Q: What chemical problem does this site on L-carnitine dehydrogenase pose for a 67-residue minibinder? The target chain, possibly one domain of the enzyme, comes first, then the starting binder.
Target sequence: MSGPHRSSLLTVKPEWIDHNGHLNMAYYNVLFDNAADEFFAEFGIGLEYIQRTGFSTFSAEFHVCYLREIHEGNQVYVTSQLLDLDEKRFHFFQELHHADGWLSATGEGLGLHVDLAGPKVVPMPPETYDKIAAIYEDHRNLPRPARAGRRIGIKRK
Starting binder: DEELIRAFAKVMEAYFFLKQADDDDGDREYIAQVLKQRLEELLRAMKENGMDTTIFEKIFNAVFGNQ

In silico complex, binder last:
């Protein structure tokens, strides 16, 4: 079992820190987005792919849960796990971890494969689909993340 | 460079979701023109940086036509 994709370790940039020394909430999304780019590049989806094919990915949904603050100078990494896949769409779950291993935030997203010339949702070419489908076969055997599928709401007693 | 390609894709993403939103007072057409103008600016910047813009011009023309 190879486990979820794990991004490069990153030191939090000073310009991402708010007045209190905490990672600004908007930059959690930057970290998740950058990690998703690293993950999809493993299967040939990225900037070169856009330039070669005119195809890209768009984000239809992204849910973030903020659990524990990140501070200036902290090192972090993001894990990315496919939860579901079809020829046009990817459902994935991301975790932002402090370098010491503790969970700082989660992100759950639905990505669309798109022909920019529409723009419209289109199937991935077979070569591309085969690569990501192989990863999905690995990932579907991993434990489902405990926070996957969480609904926004007040949890009442 | 890579920033210009990323920006082009992001503007196209905004355009994609704009087309799916309900149109209330014609704001869709105005916003679409703003997004089109941004794509024209990005194409110009790509050319100024010496990038091959063939695919991006093809995309632009497919979506907005030759004008």
């Amino acid at each position: 079992m190879s486990g979820p994709h794990r991004s490069s370790l990153l030191t939090v940039k000073p310009e991402w820190i708010d007045h209190n020394g905490h990672l600004n909430m908007a930059y959690y999304n930057v970290l998740f987005d950058n990690a998703a780019d690293e993950f999809f590049a493993e299967f040939g989806i990225g900037l070169e792919y856009i330039q070669r094919t005119g195809f890209s990915t768009f984000s239809a949904e992204f849910h973030v849960c903020y659990l524990r603050e990140i501070h200036e100078g902290n090192q972090v990494y993001v894990t990315s796990q496919l939860l579901d896949l079809d020829e046009k769409r990817f459902h994935f779950f991301q975790e932002l971890h402090h370098a010491d291993g503790w969970l700082s935030a989660t992100g759950e997203g639905l990505g669309l494969h798109v022909d920019l010339a529409g723009p419209k949702v289109v199937p991935m070419p077979p070569e591309t689909y085969d690569k990501i489908a192989a990863i999905y076969e690995d990932h579907r055997n991993l434990p489902r993340p405990a926070r996957a599928g969480r609904r926004i709401g007040i949890k009442r007693k | 460079d890579e920033e210009l390609i990323r920006a082009f894709a992001k503007v196209m993403e905004a355009y994609f979701f704009l087309k799916q939103a309900d149109d209330d007072d014609g704001d869709r057409e105005y916003i679409a023109q703003v997004l089109k103008q941004r794509l024209e600016e990005l194409l110009r910047a790509m050319k100024e940086n010496g990038m091959d813009t063939t695919i991006f011009e093809k995309i632009f023309n497919a979506v907005f036509g030759n004008q």

A: The site is mostly greasy but ringed by polar features. The target offers Leu47, Ile50, Phe58, Leu112, Leu116, Ala117 and Pro119 as nonpolar surface, alongside acidic Asp33 and Asp37 and backbone groups that can hydrogen-bond. A binder must cover the first without neglecting the second. The starting binder does this with two helices. On helix 1, Ile5, Met12, Phe16 and Phe17 lie against the target, Glu13 hydrogen-bonds to the backbone of the target's Ser59, and Lys10 forms a salt bridge with its Asp33. On helix 3, Ile55, Phe56, Ile59, Ala62 and Val63 cover the stretch from Ile50 to Gly54 and the loop around Ala117. Structures and outcomes here are all computed; no experiment has tested them. Each candidate is compared with the incumbent and replaces it only if it ranks higher.

Q: The first candidate has four changes: glutamate 2 to aspartate, lysine 19 to glutamine, valine 34 to glutamate and asparagine 61 to arginine. Glu2, on helix 1, touches the target's Leu47; Lys19 only grazes Gly118; Val34 and Asn61 have no steady contact. What happens?

A: The candidate is predicted to strengthen binding, so all four changes carry forward. Asp2 still rests on Leu47, while Gln19, Glu34 and Arg61 make no steady contact with the target. The contacts therefore do not explain the gain, and no single change can be credited.

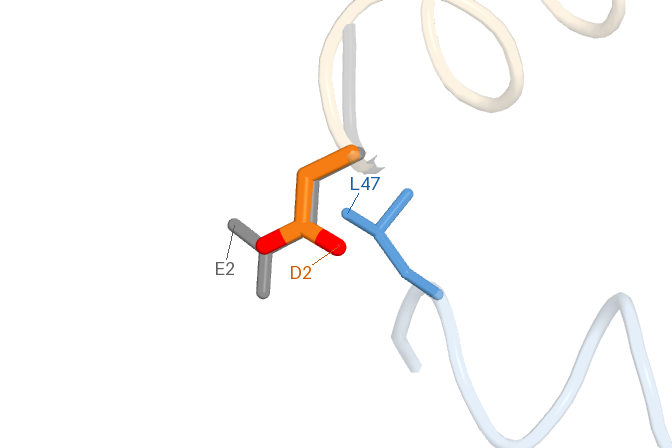
Close-up of glutamate 2 to aspartate beside the target's Leu47, with the old side chain in gray, the new one in orange and the target residue in blue. Throughout, dashed lines are the polar contacts of just the one model drawn; the text follows the consensus of the predictions, so the two can differ.

Q: Next come arginine 6 to lysine, leucine 39 to alanine and valine 63 to threonine. Arg6 lies along the target's Leu47, Leu39 on helix 2 touches nothing steadily, and Val63 on helix 3 covers Ala117 and Pro119.

A: Predicted affinity is essentially unchanged, so the incumbent stays. Lys6 keeps the Leu47 contact, and Ala39 is as uninvolved as Leu39 was. Thr63 gives up Ala117 and Pro119 but packs against Gly118 and hydrogen-bonds to its backbone. Perhaps the polar contact makes up for the lost nonpolar ones, though the changes were not separated.

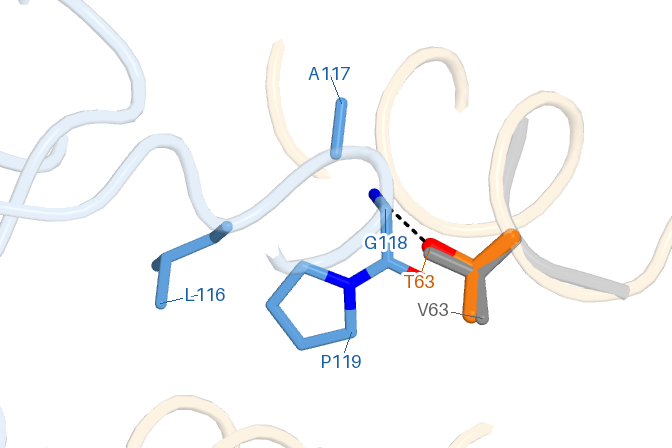
Close-up of valine 63 to threonine, with the target's Leu116, Ala117, Gly118 and Pro119.

Q: Now take aspartate 2 to tryptophan, glutamate 13 to lysine, phenylalanine 17 to histidine and alanine 62 to leucine. Asp2 touches Leu47. Glu13 packs on Phe58 and hydrogen-bonds to the Ser59 backbone, Phe17 covers Phe58, Ser59 and Ala60, and Ala62 sits on Ala117.

A: This candidate scores far below the incumbent in the prediction. Trp2 does gain Glu48 while keeping Leu47. But Lys13 loses the hydrogen bond and holds only Phe58, His17 just grazes Ser59, Leu62 has only a weak touch on Ala117, and the binder's unchanged Val63 loses Pro119. A likely reason is that histidine, smaller and more polar than phenylalanine, covers this nonpolar surface less well, but the other changes may share the blame.

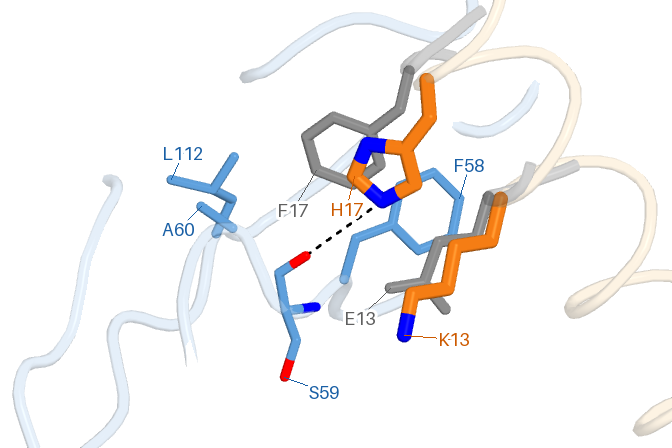
Close-up of phenylalanine 17 to histidine and glutamate 13 to lysine, with the target's Phe58, Ser59, Ala60 and Leu112.

Q: What about glutamate 13 to methionine, phenylalanine 17 to glutamine and lysine 58 to arginine? In the incumbent, Glu13 has its Phe58 contact and Ser59 hydrogen bond, Phe17 covers Phe58 through Ala60, and Lys58 on helix 3 has no steady contact.

A: The candidate is predicted to weaken binding, and the incumbent is kept. Met13 still packs on Phe58 but loses the hydrogen bond. Gln17 loses its steady hold on the target altogether, and Arg58 gains none. Replacing an aromatic side chain with a polar one probably costs nonpolar contact, though the loss at position 13 is mixed in.

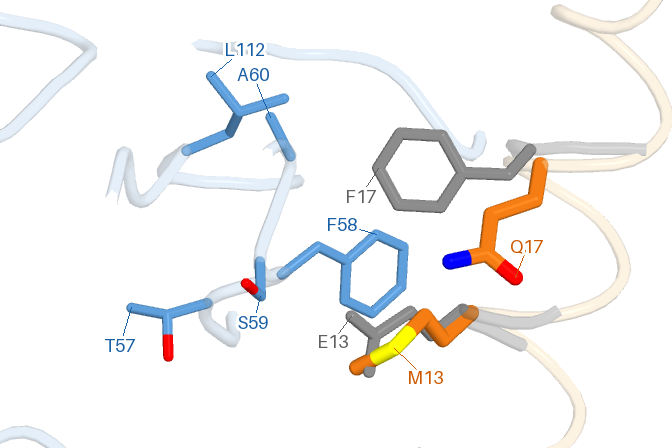
Close-up of glutamate 13 to methionine and phenylalanine 17 to glutamine, with the target's Thr57, Phe58, Ser59, Ala60 and Leu112.

Q: Consider isoleucine 5 to arginine, arginine 6 to lysine, glutamate 13 to tyrosine and isoleucine 55 to leucine. Ile5 packs on Leu47, Ile50 and Gln51; Arg6 on Leu47; Glu13 on Phe58, with its hydrogen bond to Ser59; and Ile55 on Gln51 and Gly54.

A: Predicted affinity falls sharply. The model no longer places the binder reliably, so the new side chains' contacts cannot be read. Putting a charged arginine where isoleucine met a largely nonpolar patch is a plausible cause, but four changes came together.

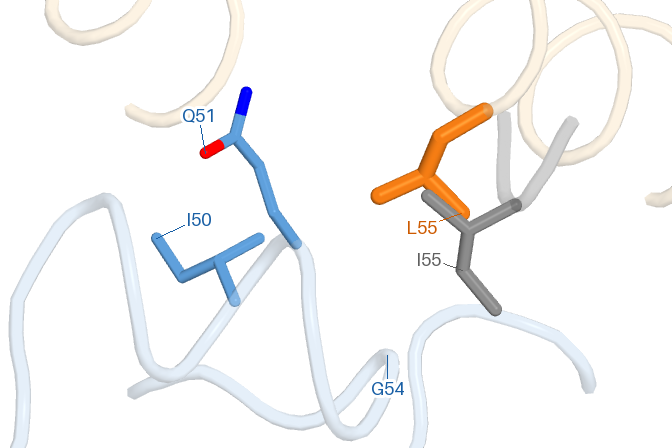
Close-up of isoleucine 55 to leucine, with the target's Ile50, Gln51 and Gly54.

Q: The next set is isoleucine 5 to valine, phenylalanine 17 to asparagine, isoleucine 59 to tyrosine and alanine 62 to methionine. Ile5 covers Leu47, Ile50 and Gln51, Phe17 covers Phe58 to Ala60, Ile59 rests on Leu116 and Ala117, and Ala62 on Ala117.

A: It is expected to reduce affinity by a large margin. Again the computed placement is too uncertain to give contacts for any of the four. Asparagine is small and polar where phenylalanine was large and nonpolar, which may well contribute; the separate effects remain unknown.

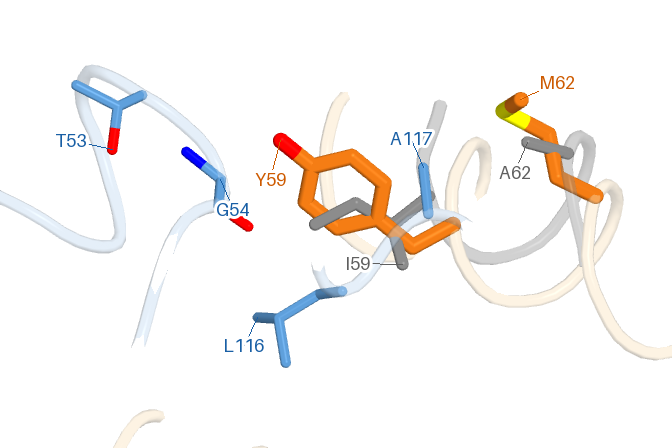
Close-up of isoleucine 59 to tyrosine and alanine 62 to methionine, with the target's Thr53, Gly54, Leu116 and Ala117.

Q: Three changes on helix 1 follow: alanine 9 to valine, methionine 12 to glutamine and tyrosine 15 to glutamine. Ala9 lightly brushes Ile50, Ser56 and Phe58, Met12 covers Leu116 and Pro119, and Tyr15 covers Pro119.

A: The predicted result is far weaker binding, and the incumbent stands. No trustworthy arrangement of the complex emerges, so the new contacts stay unknown. Two polar glutamines replacing side chains that covered Leu116 and Pro119 offer a reasonable explanation, without showing which change matters most.

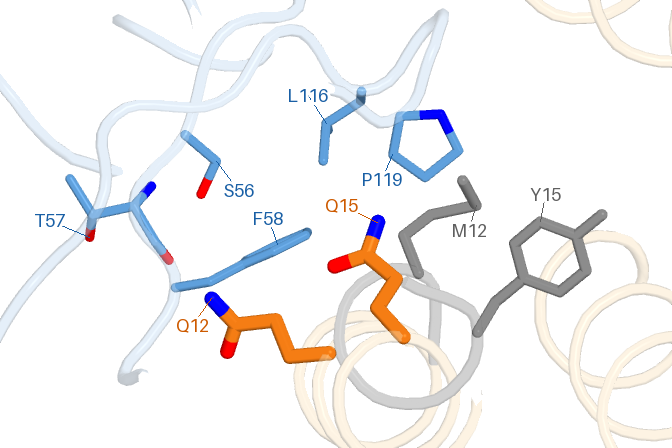
Close-up of methionine 12 to glutamine and tyrosine 15 to glutamine, laid onto the earlier design's pose, with the target's Ser56, Thr57, Phe58, Leu116 and Pro119.

Q: Another candidate combines methionine 12 to serine, tyrosine 15 to asparagine, isoleucine 55 to valine and phenylalanine 56 to asparagine. Met12 and Tyr15 share Pro119, with Met12 also on Leu116; Ile55 touches Gln51 and Gly54; Phe56 touches Ile50 and Gln51.

A: It scores far below the incumbent in the prediction, with no dependable position for the binder and so no readable contacts. Three of the new side chains are smaller and more polar than those they replace, which probably strips nonpolar cover from both helices.

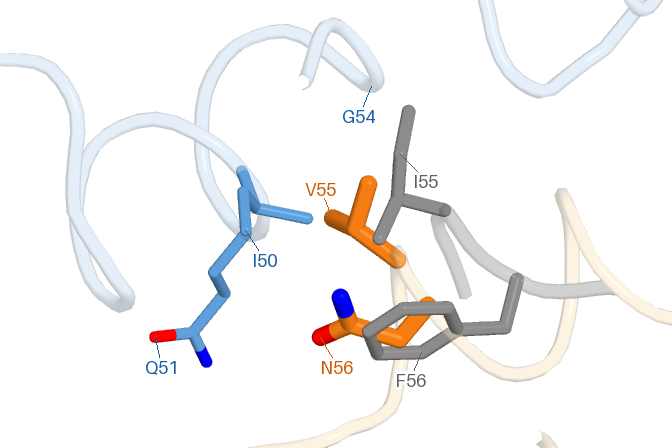
Close-up of isoleucine 55 to valine and phenylalanine 56 to asparagine, with the target's Ile50, Gln51 and Gly54.

Q: How do methionine 12 to isoleucine, isoleucine 55 to asparagine and valine 63 to tyrosine fare? Met12 covers Leu116 and Pro119, Ile55 covers Gln51 and Gly54, and Val63 covers Ala117 and Pro119.

A: Binding is predicted to be much weaker, even though the new contacts are legible. Ile12 keeps both of its partners. Asn55 hydrogen-bonds to the backbone of Gln51 and Arg52, and Tyr63 spans Leu116 to Pro119 with hydrogen bonds to the backbone of Leu116 and Gly118. Elsewhere the binder's Tyr15 loses Pro119, and its Phe16 loses Leu112 and Val121. Bulky Tyr63 may disturb these neighbors, but that is uncertain; added hydrogen bonds do not rescue the candidate.

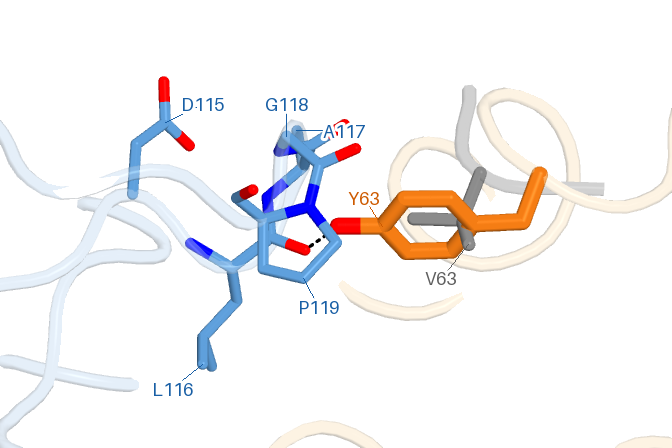
Close-up of valine 63 to tyrosine, with the target's Asp115, Leu116, Ala117, Gly118 and Pro119.

Q: Take arginine 6 to asparagine, glutamate 13 to phenylalanine and phenylalanine 16 to alanine. Arg6 lies on Leu47, Glu13 has its Phe58 and Ser59 contacts, and Phe16 reaches Phe58, Leu112, Pro119, Lys120 and Val121.

A: Predicted affinity drops a long way, and the model gives no firm placement from which to read contacts. Alanine is far smaller than the phenylalanine that touched so much of the target, so lost coverage at position 16 is a likely factor. The other two changes cannot be excluded.

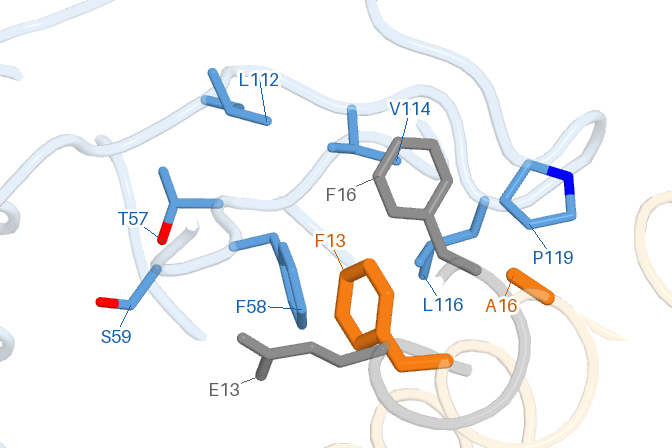
Close-up of phenylalanine 16 to alanine and glutamate 13 to phenylalanine, with the target's Thr57, Phe58, Ser59, Leu112, Val114, Leu116 and Pro119.

Q: Then there is phenylalanine 17 to asparagine with isoleucine 55 to tyrosine, isoleucine 59 to phenylalanine and alanine 62 to leucine. Phe17 covers Phe58 to Ala60, Ile55 Gln51 and Gly54, Ile59 Leu116 and Ala117, and Ala62 Ala117.

A: The candidate is expected to reduce affinity greatly. Its contacts are unreadable because the predicted complex is unsettled. Here three helix 3 side chains grow while Phe17 becomes small and polar; poor fit on one helix and lost cover on the other are both possible.

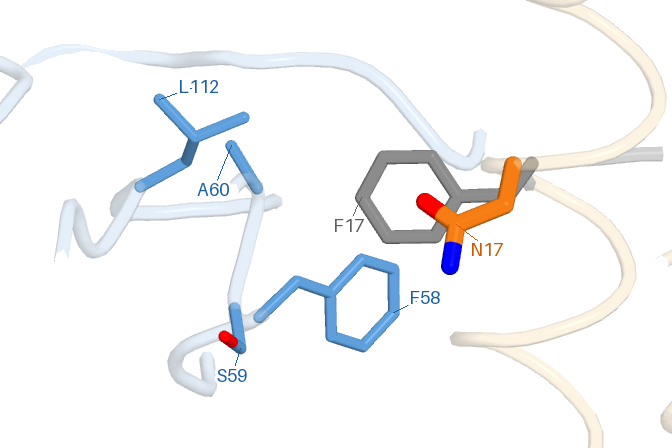
Close-up of phenylalanine 17 to asparagine, with the target's Phe58, Ser59, Ala60 and Leu112.

Q: What if the replacements are all nonpolar or aromatic: isoleucine 5 to leucine, arginine 6 to leucine and methionine 12 to tryptophan? Ile5 meets Leu47, Ile50 and Gln51, Arg6 meets Leu47, and Met12 meets Leu116 and Pro119.

A: The incumbent remains far ahead in predicted binding. Where the three new side chains settle is unclear. Greasiness alone evidently does not secure a good prediction; tryptophan's bulk at position 12 may fit poorly, but this set does not isolate it.

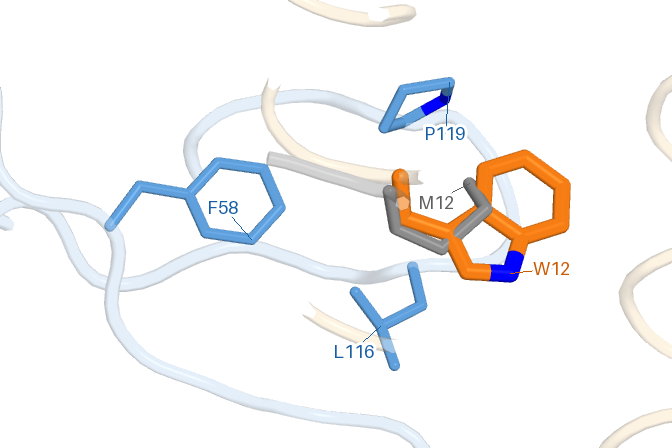
Close-up of methionine 12 to tryptophan, with the target's Phe58, Leu116 and Pro119.

Q: And isoleucine 5 to tyrosine, arginine 6 to tryptophan and phenylalanine 16 to asparagine? Ile5 and Arg6 both touch Leu47, with Ile5 also on Ile50 and Gln51, while Phe16 spans Phe58, Leu112 and Pro119 to Val121.

A: These changes are together predicted to weaken binding severely, again without a reliable complex to inspect. Asparagine brings polarity and little bulk to a place where phenylalanine met several nonpolar residues, a probable contributor alongside the two larger aromatics.

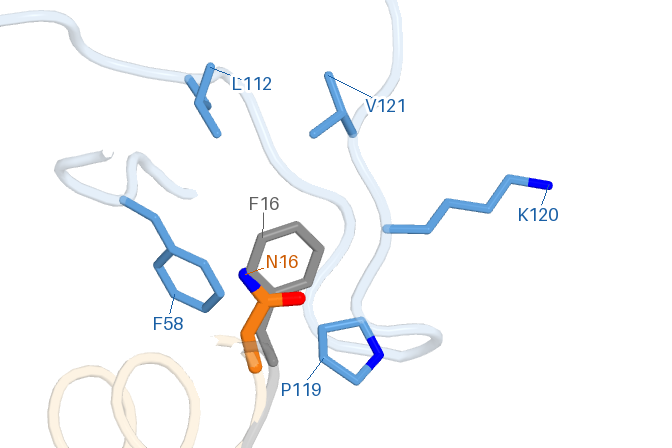
Close-up of phenylalanine 16 to asparagine, with the target's Phe58, Leu112, Pro119, Lys120 and Val121.

Q: The following candidate has phenylalanine 17 to alanine, isoleucine 55 to valine and phenylalanine 56 to methionine. Phe17 covers Phe58, Ser59 and Ala60; Ile55 covers Gln51 and Gly54; Phe56 covers Ile50 and Gln51.

A: It falls far short of the incumbent in predicted affinity, and its contacts cannot be assigned with confidence. All three replacements remain nonpolar, so polarity is not the issue. Lost size, greatest at position 17, is a more likely one.

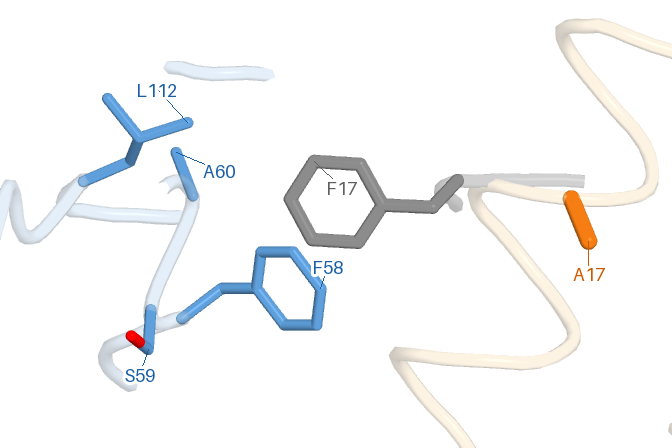
Close-up of phenylalanine 17 to alanine, with the target's Phe58, Ser59, Ala60 and Leu112.

Q: Now aspartate 2 to phenylalanine, arginine 6 to glutamine, glutamate 13 to glutamine and isoleucine 55 to leucine. Asp2 and Arg6 both rest on Leu47, Glu13 holds Phe58 and the Ser59 backbone, and Ile55 holds Gln51 and Gly54.

A: The candidate is predicted to bind less well, though the loss is not among the largest. Phe2 keeps Leu47, and Gln13 keeps both the packing and the hydrogen bond. Gln6 exchanges Leu47 for a hydrogen bond to Asp37, and Leu55 keeps Gln51 but not Gly54. Those two lost contacts may account for part of the decline.

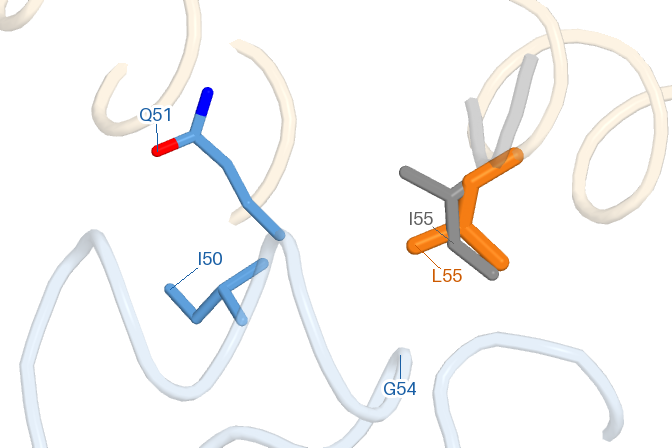
Close-up of isoleucine 55 to leucine, with the target's Ile50, Gln51 and Gly54.

Q: Next, glutamate 13 to arginine, phenylalanine 16 to leucine, phenylalanine 17 to valine and isoleucine 55 to lysine. Glu13 serves Phe58 and Ser59, Phe16 spans Phe58 to Val121, Phe17 covers Phe58 to Ala60, and Ile55 touches Gln51 and Gly54.

A: Predicted affinity falls steeply, and the binder's position is too doubtful to yield contacts. Both phenylalanines shrink and lose their aromatic rings, which likely reduces coverage; the new charges at positions 13 and 55 may add to the harm.

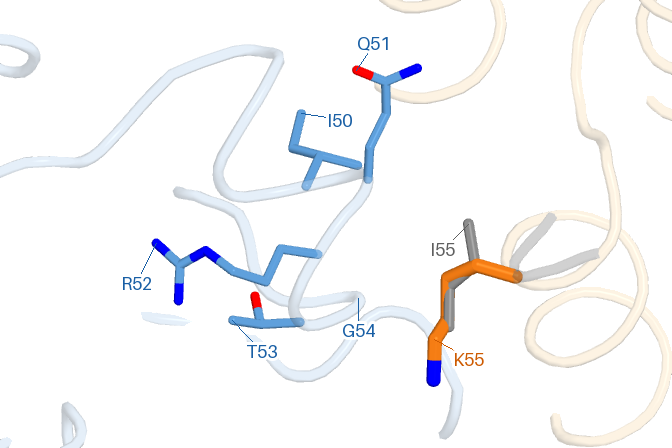
Close-up of isoleucine 55 to lysine, laid onto the earlier design's pose, with the target's Ile50, Gln51, Arg52, Thr53 and Gly54.

Q: Then phenylalanine 16 to leucine, phenylalanine 56 to tyrosine and isoleucine 59 to arginine. Phe16 has its broad contact from Phe58 to Val121, Phe56 lies on Ile50 and Gln51, and Ile59 on Leu116 and Ala117.

A: A large loss of binding is predicted, and no dependable contacts can be listed. Arginine brings charge to a position that faced nonpolar Leu116 and Ala117, a plausible reason, although leucine at 16 and tyrosine at 56 may matter too.

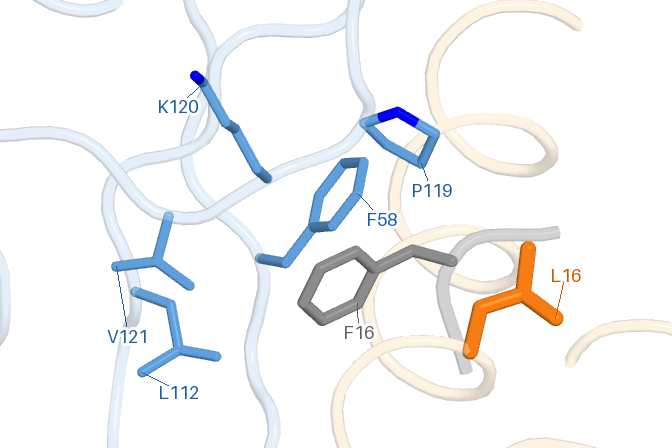
Close-up of phenylalanine 16 to leucine, with the target's Phe58, Leu112, Pro119, Lys120 and Val121.

Q: What do arginine 6 to lysine, alanine 9 to valine and glutamine 37 to arginine do? Arg6 packs on Leu47, Ala9 only brushes Ile50, Ser56 and Phe58, and Gln37 on helix 2 has no steady contact.

A: This candidate is predicted to strengthen binding and becomes the incumbent, with all three changes kept. Lys6 retains Leu47, Val9 now packs properly on Ile50, and Arg37 still touches nothing steadily. Valine's larger nonpolar side chain probably helps, but its share of the gain is not isolated.

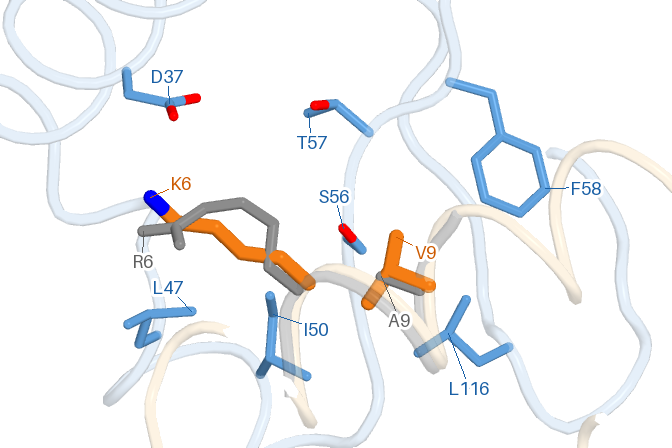
Close-up of alanine 9 to valine and arginine 6 to lysine, with the target's Asp37, Leu47, Ile50, Ser56, Thr57, Phe58 and Leu116.

Q: Which design ends up best, and what does it carry?

A: That last candidate is the overall best, and is predicted to bind better than the starting design. It carries Asp2, Lys6, Val9, Gln19, Glu34, Arg37 and Arg61.
Final binder: DDELIKAFVKVMEAYFFLQQADDDDGDREYIAQELKRRLEELLRAMKENGMDTTIFEKIFRAVFGNQ

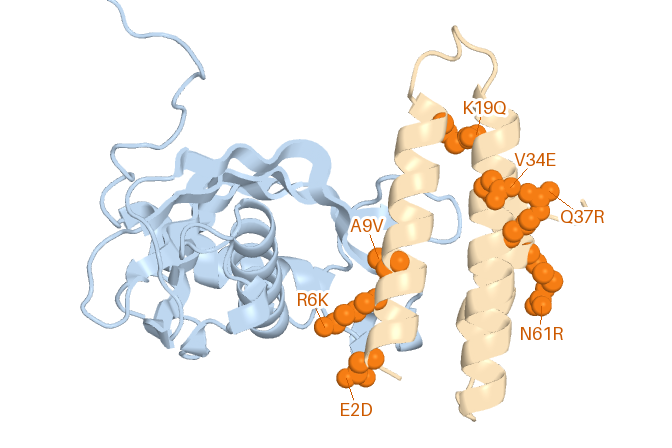
The whole final complex, with the target in pale blue, the binder in pale orange and the side chains that differ from the start as orange spheres.

Q: What, then, does this target want from a binder?

A: The predictions favor a mostly nonpolar face on two helices. On helix 1, keep Ile5 against the target's Leu47 and Ile50, Met12 against Leu116 and Pro119, Tyr15 on Pro119, and the large aromatics Phe16 and Phe17 around Phe58 and its neighbors. Every candidate that altered any of these ranked lower, though always with other changes present. A modest nonpolar residue suits position 9: valine is in the best design, yet it could not offset the losses beside glutamines at 12 and 15.

Position 13 favors a side chain that can both touch Phe58 and hydrogen-bond to the Ser59 backbone. Glutamate does so, and glutamine keeps both contacts, though in a weaker candidate. At position 6, lysine is tolerated and keeps Leu47; at position 2, aspartate is enough.

On helix 3, the predictions favor keeping Ile55, Phe56, Ile59 and small Ala62; no candidate that replaced them improved. Position 63 seems more forgiving, since threonine came with no net change, but tyrosine arrived in a much weaker candidate. The things to avoid are polar or charged side chains at the nonpolar positions, shrinking the two phenylalanines on helix 1, and extra bulk near Ala117. Since changes were always tested in groups, these are leanings rather than proven rules for single residues.